Nanobody design against an (R)-specific enoyl-CoA hydratase

The surface covered in this work is a patch of beta strands and adjoining loops, including the N-terminal stretch, on an (R)-specific enoyl-CoA hydratase from Pseudomonadota. All structures here are computed, and each mutation's effect is inferred from the predicted interface rather than measured.

Target sequence: MSDFHVKVGDGATFTKTVSESDVYLFAGITGDLAPNHVNKAYMEKSSYGKLMAHGALMVGYMSTASSKAIEHCRDADETPVSLGYDRLRFLKPVFLGDTVTVDYEITAIDKERRRSTADIKVTNQDGDLTAVGQHILKWVPNT

Starting nanobody (VHH): QVQLQESGGGLVQAGGSLRLSCAASGNFRSINVIGWYRQAPGKEREFVAAISSKGITDYADSVKGRFTISRDNAKNTVYLQMNSLKPEDTAVYYCASKKYGYWGQGTQVTVSS

The two are predicted to dock like this:
Amino acid sequence: MSDFHVKVGDGATFTKTVSESDVYLFAGITGDLAPNHVNKAYMEKSSYGKLMAHGALMVGYMSTASSKAIEHCRDADETPVSLGYDRLRFLKPVFLGDTVTVDYEITAIDKERRRSTADIKVTNQDGDLTAVGQHILKWVPNT
Amino acid sequence: QVQLQESGGGLVQAGGSLRLSCAASGNFRSINVIGWYRQAPGKEREFVAAISSKGITDYADSVKGRFTISRDNAKNTVYLQMNSLKPEDTAVYYCASKKYGYWGQGTQVTVSS
């Protein structure tokens, strides 16, 4: 009998500088044109002083890290699909030009329900925690 | 930034027991999952067991019920209690934070028949 496709301790990191194109494309694709993300003059009047990324863009980067963590499973007899994210929190603003690192690490396997659960942290270039959550993958049999 | 050192390996008769230790130095508290892996001569390294900072454990099917992983945060140490040892458990055993690529140097376990 083979073991499950992933093990507790499997994971990946993903590091990216958040560019204007990241934020403007995300705003355009989603329609979330809130001035926090697209109106520099508006934000210069705020206590933050500059444009910030959408909190939801960090979830997009979490999805990248999950794909990296499981890319060794291409030949598996099951399809991993995202079941959801639990306890997402956006703890600190991420600004244009910040470099974020996503740490994705599998912390639990449920072989009967065919699920893996991962803990996720997002940190900035200063080591500050900017977002957290858990990701649940469901491994769906191909037959 | 985390250094891992295994100890406790050795020669043991089949049916016997050994307890491996993995001492961590550096920023141990920043590491969520630590695991044990093993490599027999001519084979690929394989997963044995892992434990999260919350005490959630996972085991390879070949060792489940015989091996127990545990963690002592006060001593920055992870243990592998290996009971009912078999000749096929013979390998070099490594502790690791696989995600970060931190690996110990390994400790030899040899199980004689």

Residues are numbered sequentially along each chain, not by an antibody scheme. Each step mutates the current lead, the best design so far, and is compared with it. The first lead is the starting nanobody, which cannot be placed on the target with confidence.

Step 1. In CDR2, p.Ala50Asn is predicted to diminish binding. Neither version has a reliable pose, so no contact explains the cost of the larger, polar side chain. Ala50 stays.

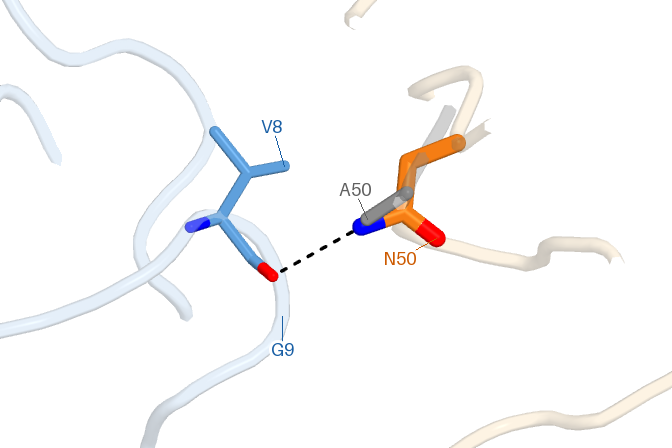
The p.Ala50Asn site near target Val8 and Gly9, with the old side chain gray, the new one orange and target residues blue, as in all close-ups. In every panel, a dashed line is a polar contact in that particular model; the description keeps to bonds found in a majority of the models.

Step 2. The CDR2 charge reversal p.Lys54Glu leaves predicted binding about the same. The pose remains uncertain, so this says little about which charge suits the position. Lys54 is retained.

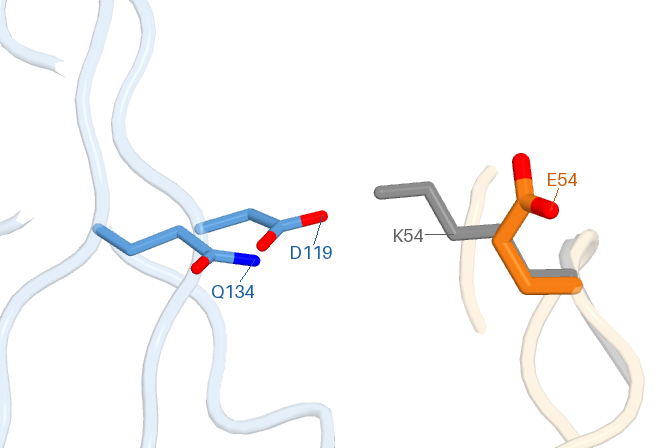
The p.Lys54Glu site with target Asp119 and Gln134.

Step 3. In CDR3, p.Lys99Asn is predicted to boost binding greatly. A defined pose emerges, in which Asn99 rests against target Gly11 and Glu105 and hydrogen bonds to the backbone of Ala12 and Tyr104. A compact, neutral side chain probably fits against these strands where a long, charged one cannot. This becomes the current lead.

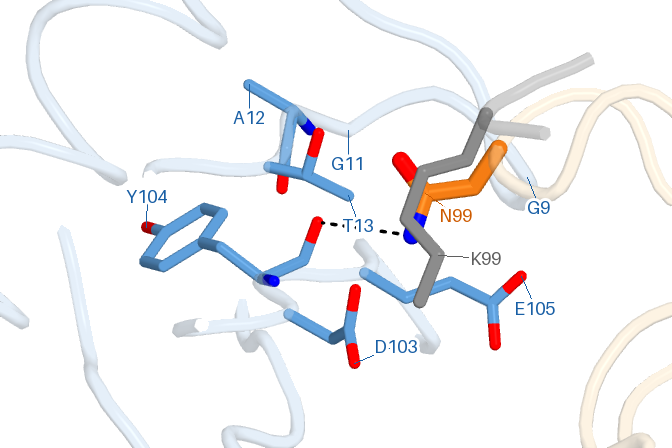
The p.Lys99Asn site with target Gly11, Ala12, Tyr104 and Glu105.

Step 4. With p.Asp58Gly in CDR2, predicted binding is essentially unchanged. Asp58 lies against target Val8 and hydrogen bonds to its backbone, whereas glycine only grazes it. A close approach between the binder's Lys64 and target Lys111 also disappears, and relief of that repulsion may offset the lost bond. The lead keeps Asp58.

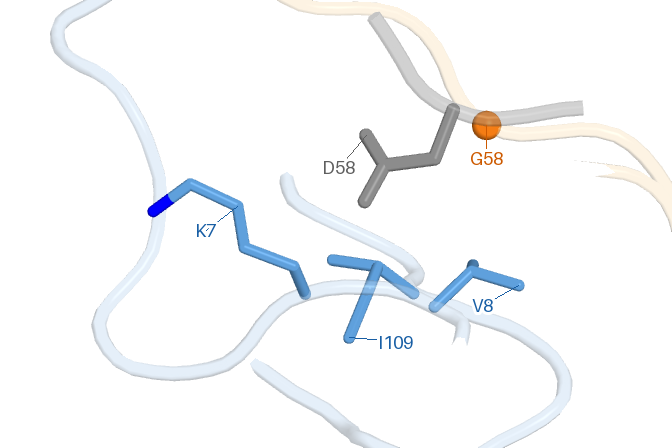
The p.Asp58Gly site with target Lys7, Val8 and Ile109.

Step 5. The conservative mutation p.Lys54Arg underperforms in silico. Lysine just brushes target Gln134, while arginine forms a salt bridge with target Asp119. That apparent gain does not explain the result, and it shows that an added ion pair need not help. Lys54 remains.

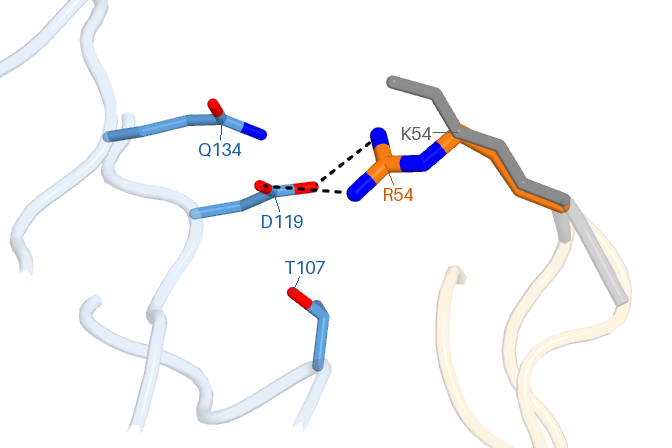
The p.Lys54Arg site with target Asp119 and Gln134.

Step 6. The CDR3 mutation p.Tyr100Lys is predicted to improve binding. Tyrosine leans on target Asp103; lysine forms a salt bridge with it, and the binder's Asn99 gains a hydrogen bond to the same residue. The carboxylate plausibly prefers a charged partner to contact with an aromatic ring. Lys100 is carried forward.

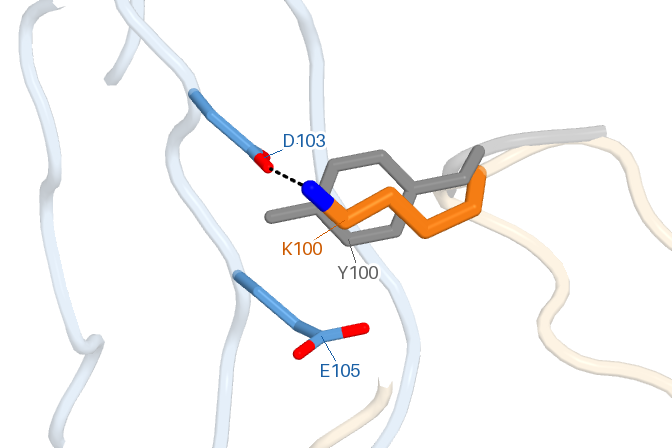
The p.Tyr100Lys site with target Asp103 and Glu105.

Step 7. Back in CDR2, p.Asp58Tyr is predicted to bind far worse. The ring touches target Val8, Ile109 and Lys111, but the hydrogen bond to the Val8 backbone is gone. Although the backbone of binder Val33 gains a hydrogen bond to target Glu105, binder Ile56 loses contact with target Ala108, and binder Asp61 loses its packing and backbone hydrogen bond with target Asp3. Since glycine is tolerated here, the likely problem is bulk that shifts the binder. Asp58 stays.

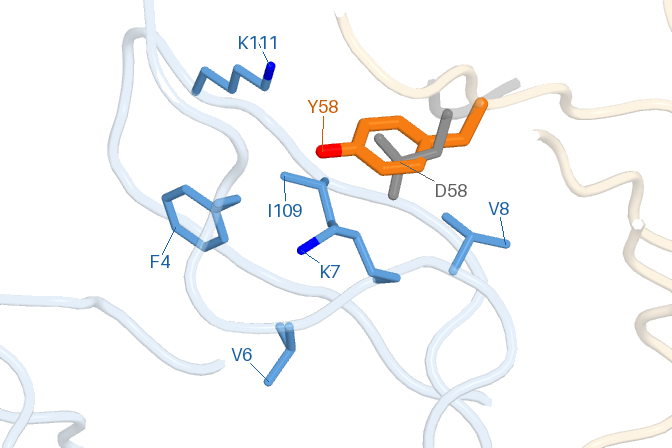
The p.Asp58Tyr site with target Val8, Ile109 and Lys111.

Step 8. The p.Lys100His variant performs on a par with the current lead in silico. Histidine replaces the salt bridge to target Asp103 with a hydrogen bond and packing. A well-placed polar partner seems sufficient, even without a full positive charge. Lys100 is kept.

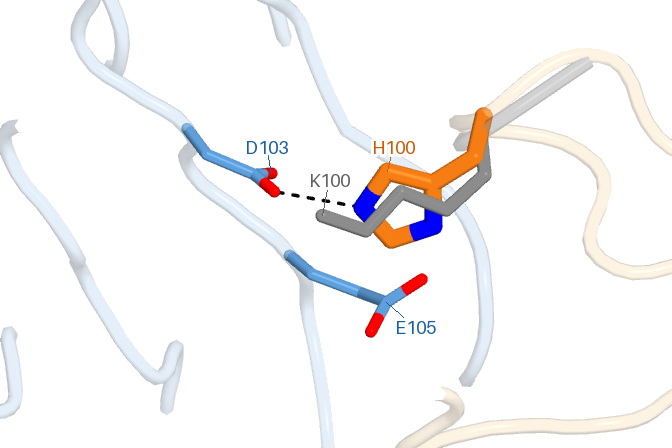
The p.Lys100His site with target Asp103 and Glu105.

Step 9. The p.Asn99Leu variant outperforms the current lead in silico. Leucine gives up asparagine's hydrogen bonds to target Ala12, Tyr104 and Asp103, and instead nestles against Gly11, Ala12, Asp103 and Glu105. Glycine and alanine leave the strand surface open, and a nonpolar side chain can probably cover it without the cost of stripping water from an amide. Leu99 enters the lead.

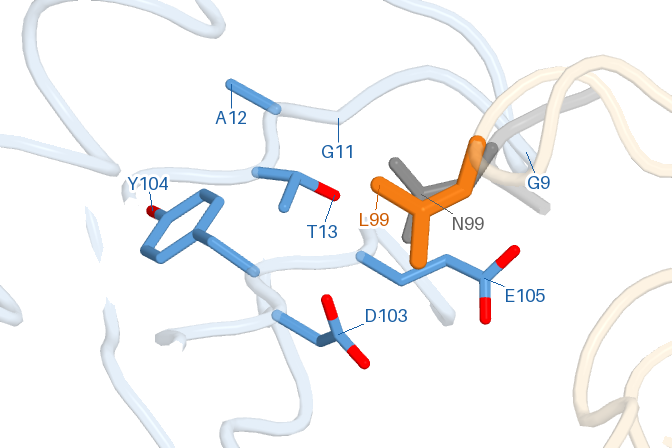
The p.Asn99Leu site with target Gly11, Ala12, Asp103 and Glu105.

Step 10. In CDR2, p.Ile56Thr makes no appreciable difference to predicted binding. Both beta-branched side chains sit against target Ala108, so this contact does not appear to need isoleucine's greater hydrophobicity. The lead retains Ile56.

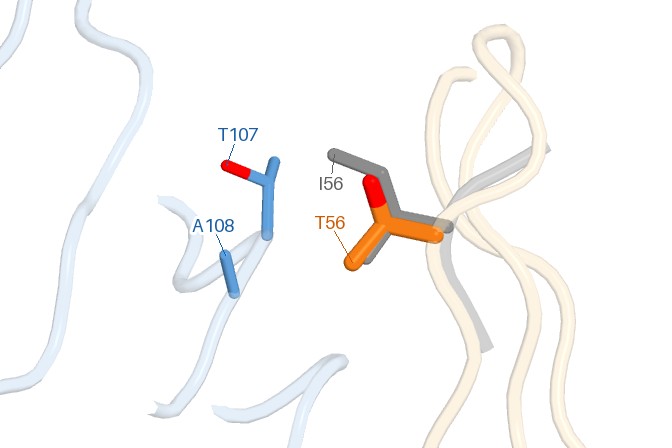
The p.Ile56Thr site with target Thr107 and Ala108.

Step 11. Predicted binding holds steady with p.Leu99Val. The shorter side chain keeps leucine's contacts with target Gly11 and Glu105 but no longer reaches Ala12 or Asp103, which suggests that the first pair matters more. Leu99 stays.

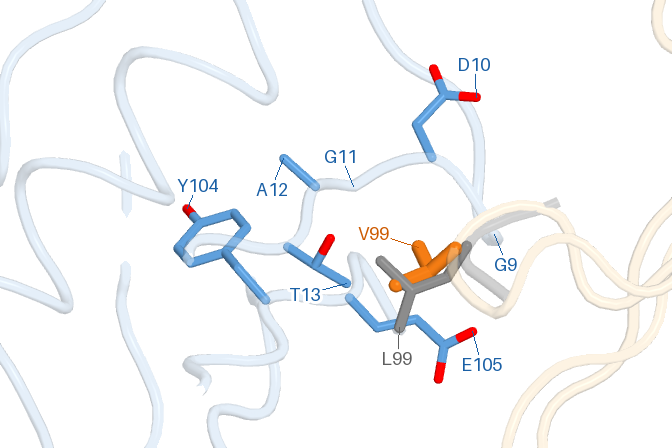
The p.Leu99Val site with target Gly11, Ala12 and Glu105.

Step 12. The p.Leu99Ile variant is predicted to bind about as well as the current lead. Isoleucine touches target Gly11, Asp103 and Glu105, losing only Ala12. Aliphatic character seems to count for more than the exact branching, and the lead is unchanged.

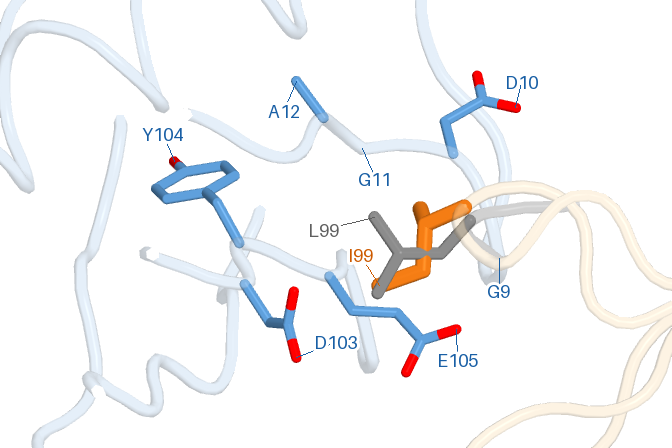
The p.Leu99Ile site with target Gly11, Ala12, Asp103 and Glu105.

Step 13. The mutation p.Leu99Arg is predicted to impair binding severely. Leucine's snug contact with the target strands gives way to a complex with no dependable pose, as with the original lysine. Despite target Asp103 and Glu105 nearby, a long cation apparently does not fit here. Leu99 remains.

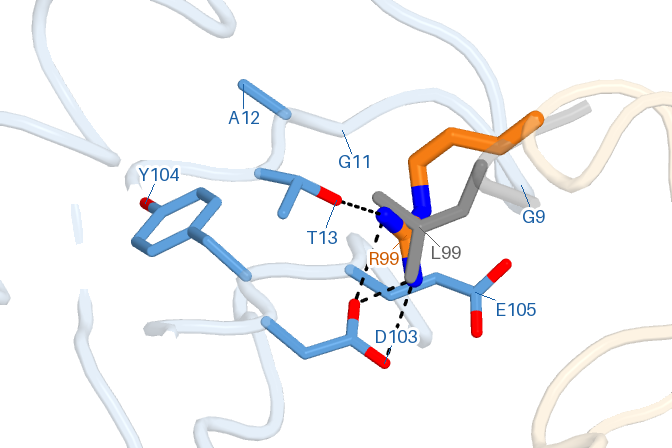
The p.Leu99Arg site with target Gly11, Ala12, Asp103 and Glu105.

Step 14. In CDR2, p.Lys54Ser is predicted to diminish binding sharply. Lysine makes only a glancing contact with target Gln134, and serine has no persistent partner. So small a loss does not account for so large an effect, and charge alone cannot either, since arginine also underperforms. Lys54 is kept.

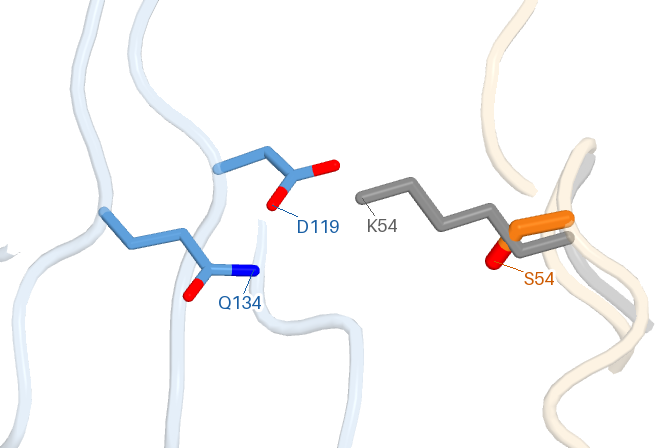
The p.Lys54Ser site with target Asp119 and Gln134.

Step 15. The CDR2 mutation p.Ser52Asn is predicted to bind better. Serine scarcely reaches target Thr107, whereas asparagine hydrogen bonds to its backbone, and the binder's Val33 now also rests on Thr107. The longer amide probably spans the gap to the strand and draws the surfaces together. Asn52 joins the lead.

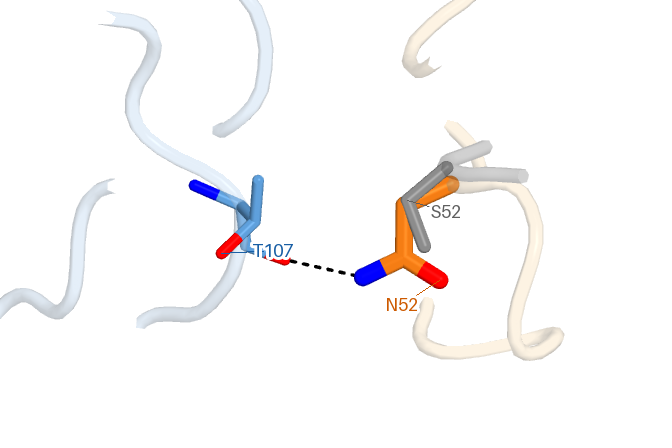
The p.Ser52Asn site with target Thr107.

Step 16. In CDR1, p.Val33Arg underperforms by a wide margin in silico. Valine fits among target Val8, Gly9, Glu105 and Thr107; with arginine, the binder can no longer be placed reliably. This closely packed spot probably lacks room for a long, charged side chain. Val33 stays.

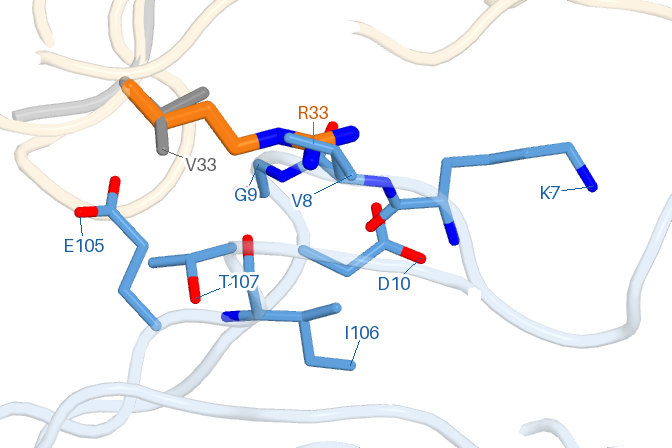
The p.Val33Arg variant laid onto the earlier design's pose, with target Val8, Gly9, Glu105 and Thr107.

Step 17. With p.Leu99His, the design is predicted to bind worse. Histidine keeps contact with target Gly11, Asp103 and Glu105 and hydrogen bonds to both acidic residues, but it loses Ala12, and binder Asp61 comes away from target Ser2. As with asparagine, hydrogen bonds seem a poor substitute for aliphatic packing here. Leu99 is retained.

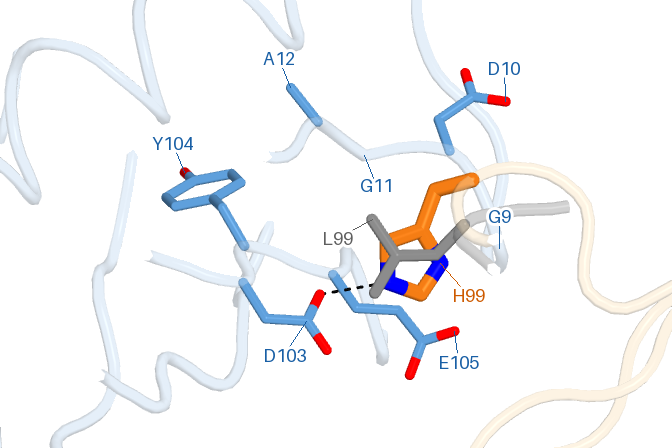
The p.Leu99His site with target Gly11, Asp103 and Glu105.

The best design overall comes from step 15 and differs from the start by p.Ser52Asn, p.Lys99Leu and p.Tyr100Lys. It has a confidently modelled interface and is predicted to bind far better than the starting nanobody.

Final sequence: QVQLQESGGGLVQAGGSLRLSCAASGNFRSINVIGWYRQAPGKEREFVAAINSKGITDYADSVKGRFTISRDNAKNTVYLQMNSLKPEDTAVYYCASKLKGYWGQGTQVTVSS

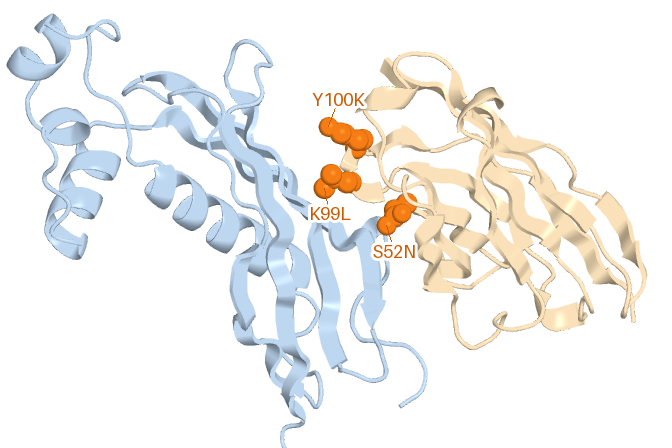
The final complex, with the target pale blue, the binder pale orange and the side chains that differ from the start as orange spheres.

For this target, the predictions favor compact aliphatic side chains against the strands, with polar partners around them. Binder position 99 does best with leucine, isoleucine or valine over target Gly11 and Glu105, and binder Val33 covers the neighboring patch around Val8 and Gly9. Position 100 favors lysine or histidine facing target Asp103, and position 52 favors asparagine reaching the Thr107 backbone. Position 56 accepts isoleucine or threonine, and position 58 aspartate or glycine. Lysine is best left at 54, although its contacts do not show why.

The modelled interface also pairs binder Lys98 with target Asp10, Asn32 with Asp119, Phe47 with Lys7, Ala50 with Val8, and Asp61 with Lys111 and the N-terminal loop. Of these, only Ala50 is tested, and only without a reliable pose. The predictions argue against long cations at 33 and 99, histidine at 99, a bulky ring at 58, arginine or serine at 54 and, less certainly, asparagine at 50.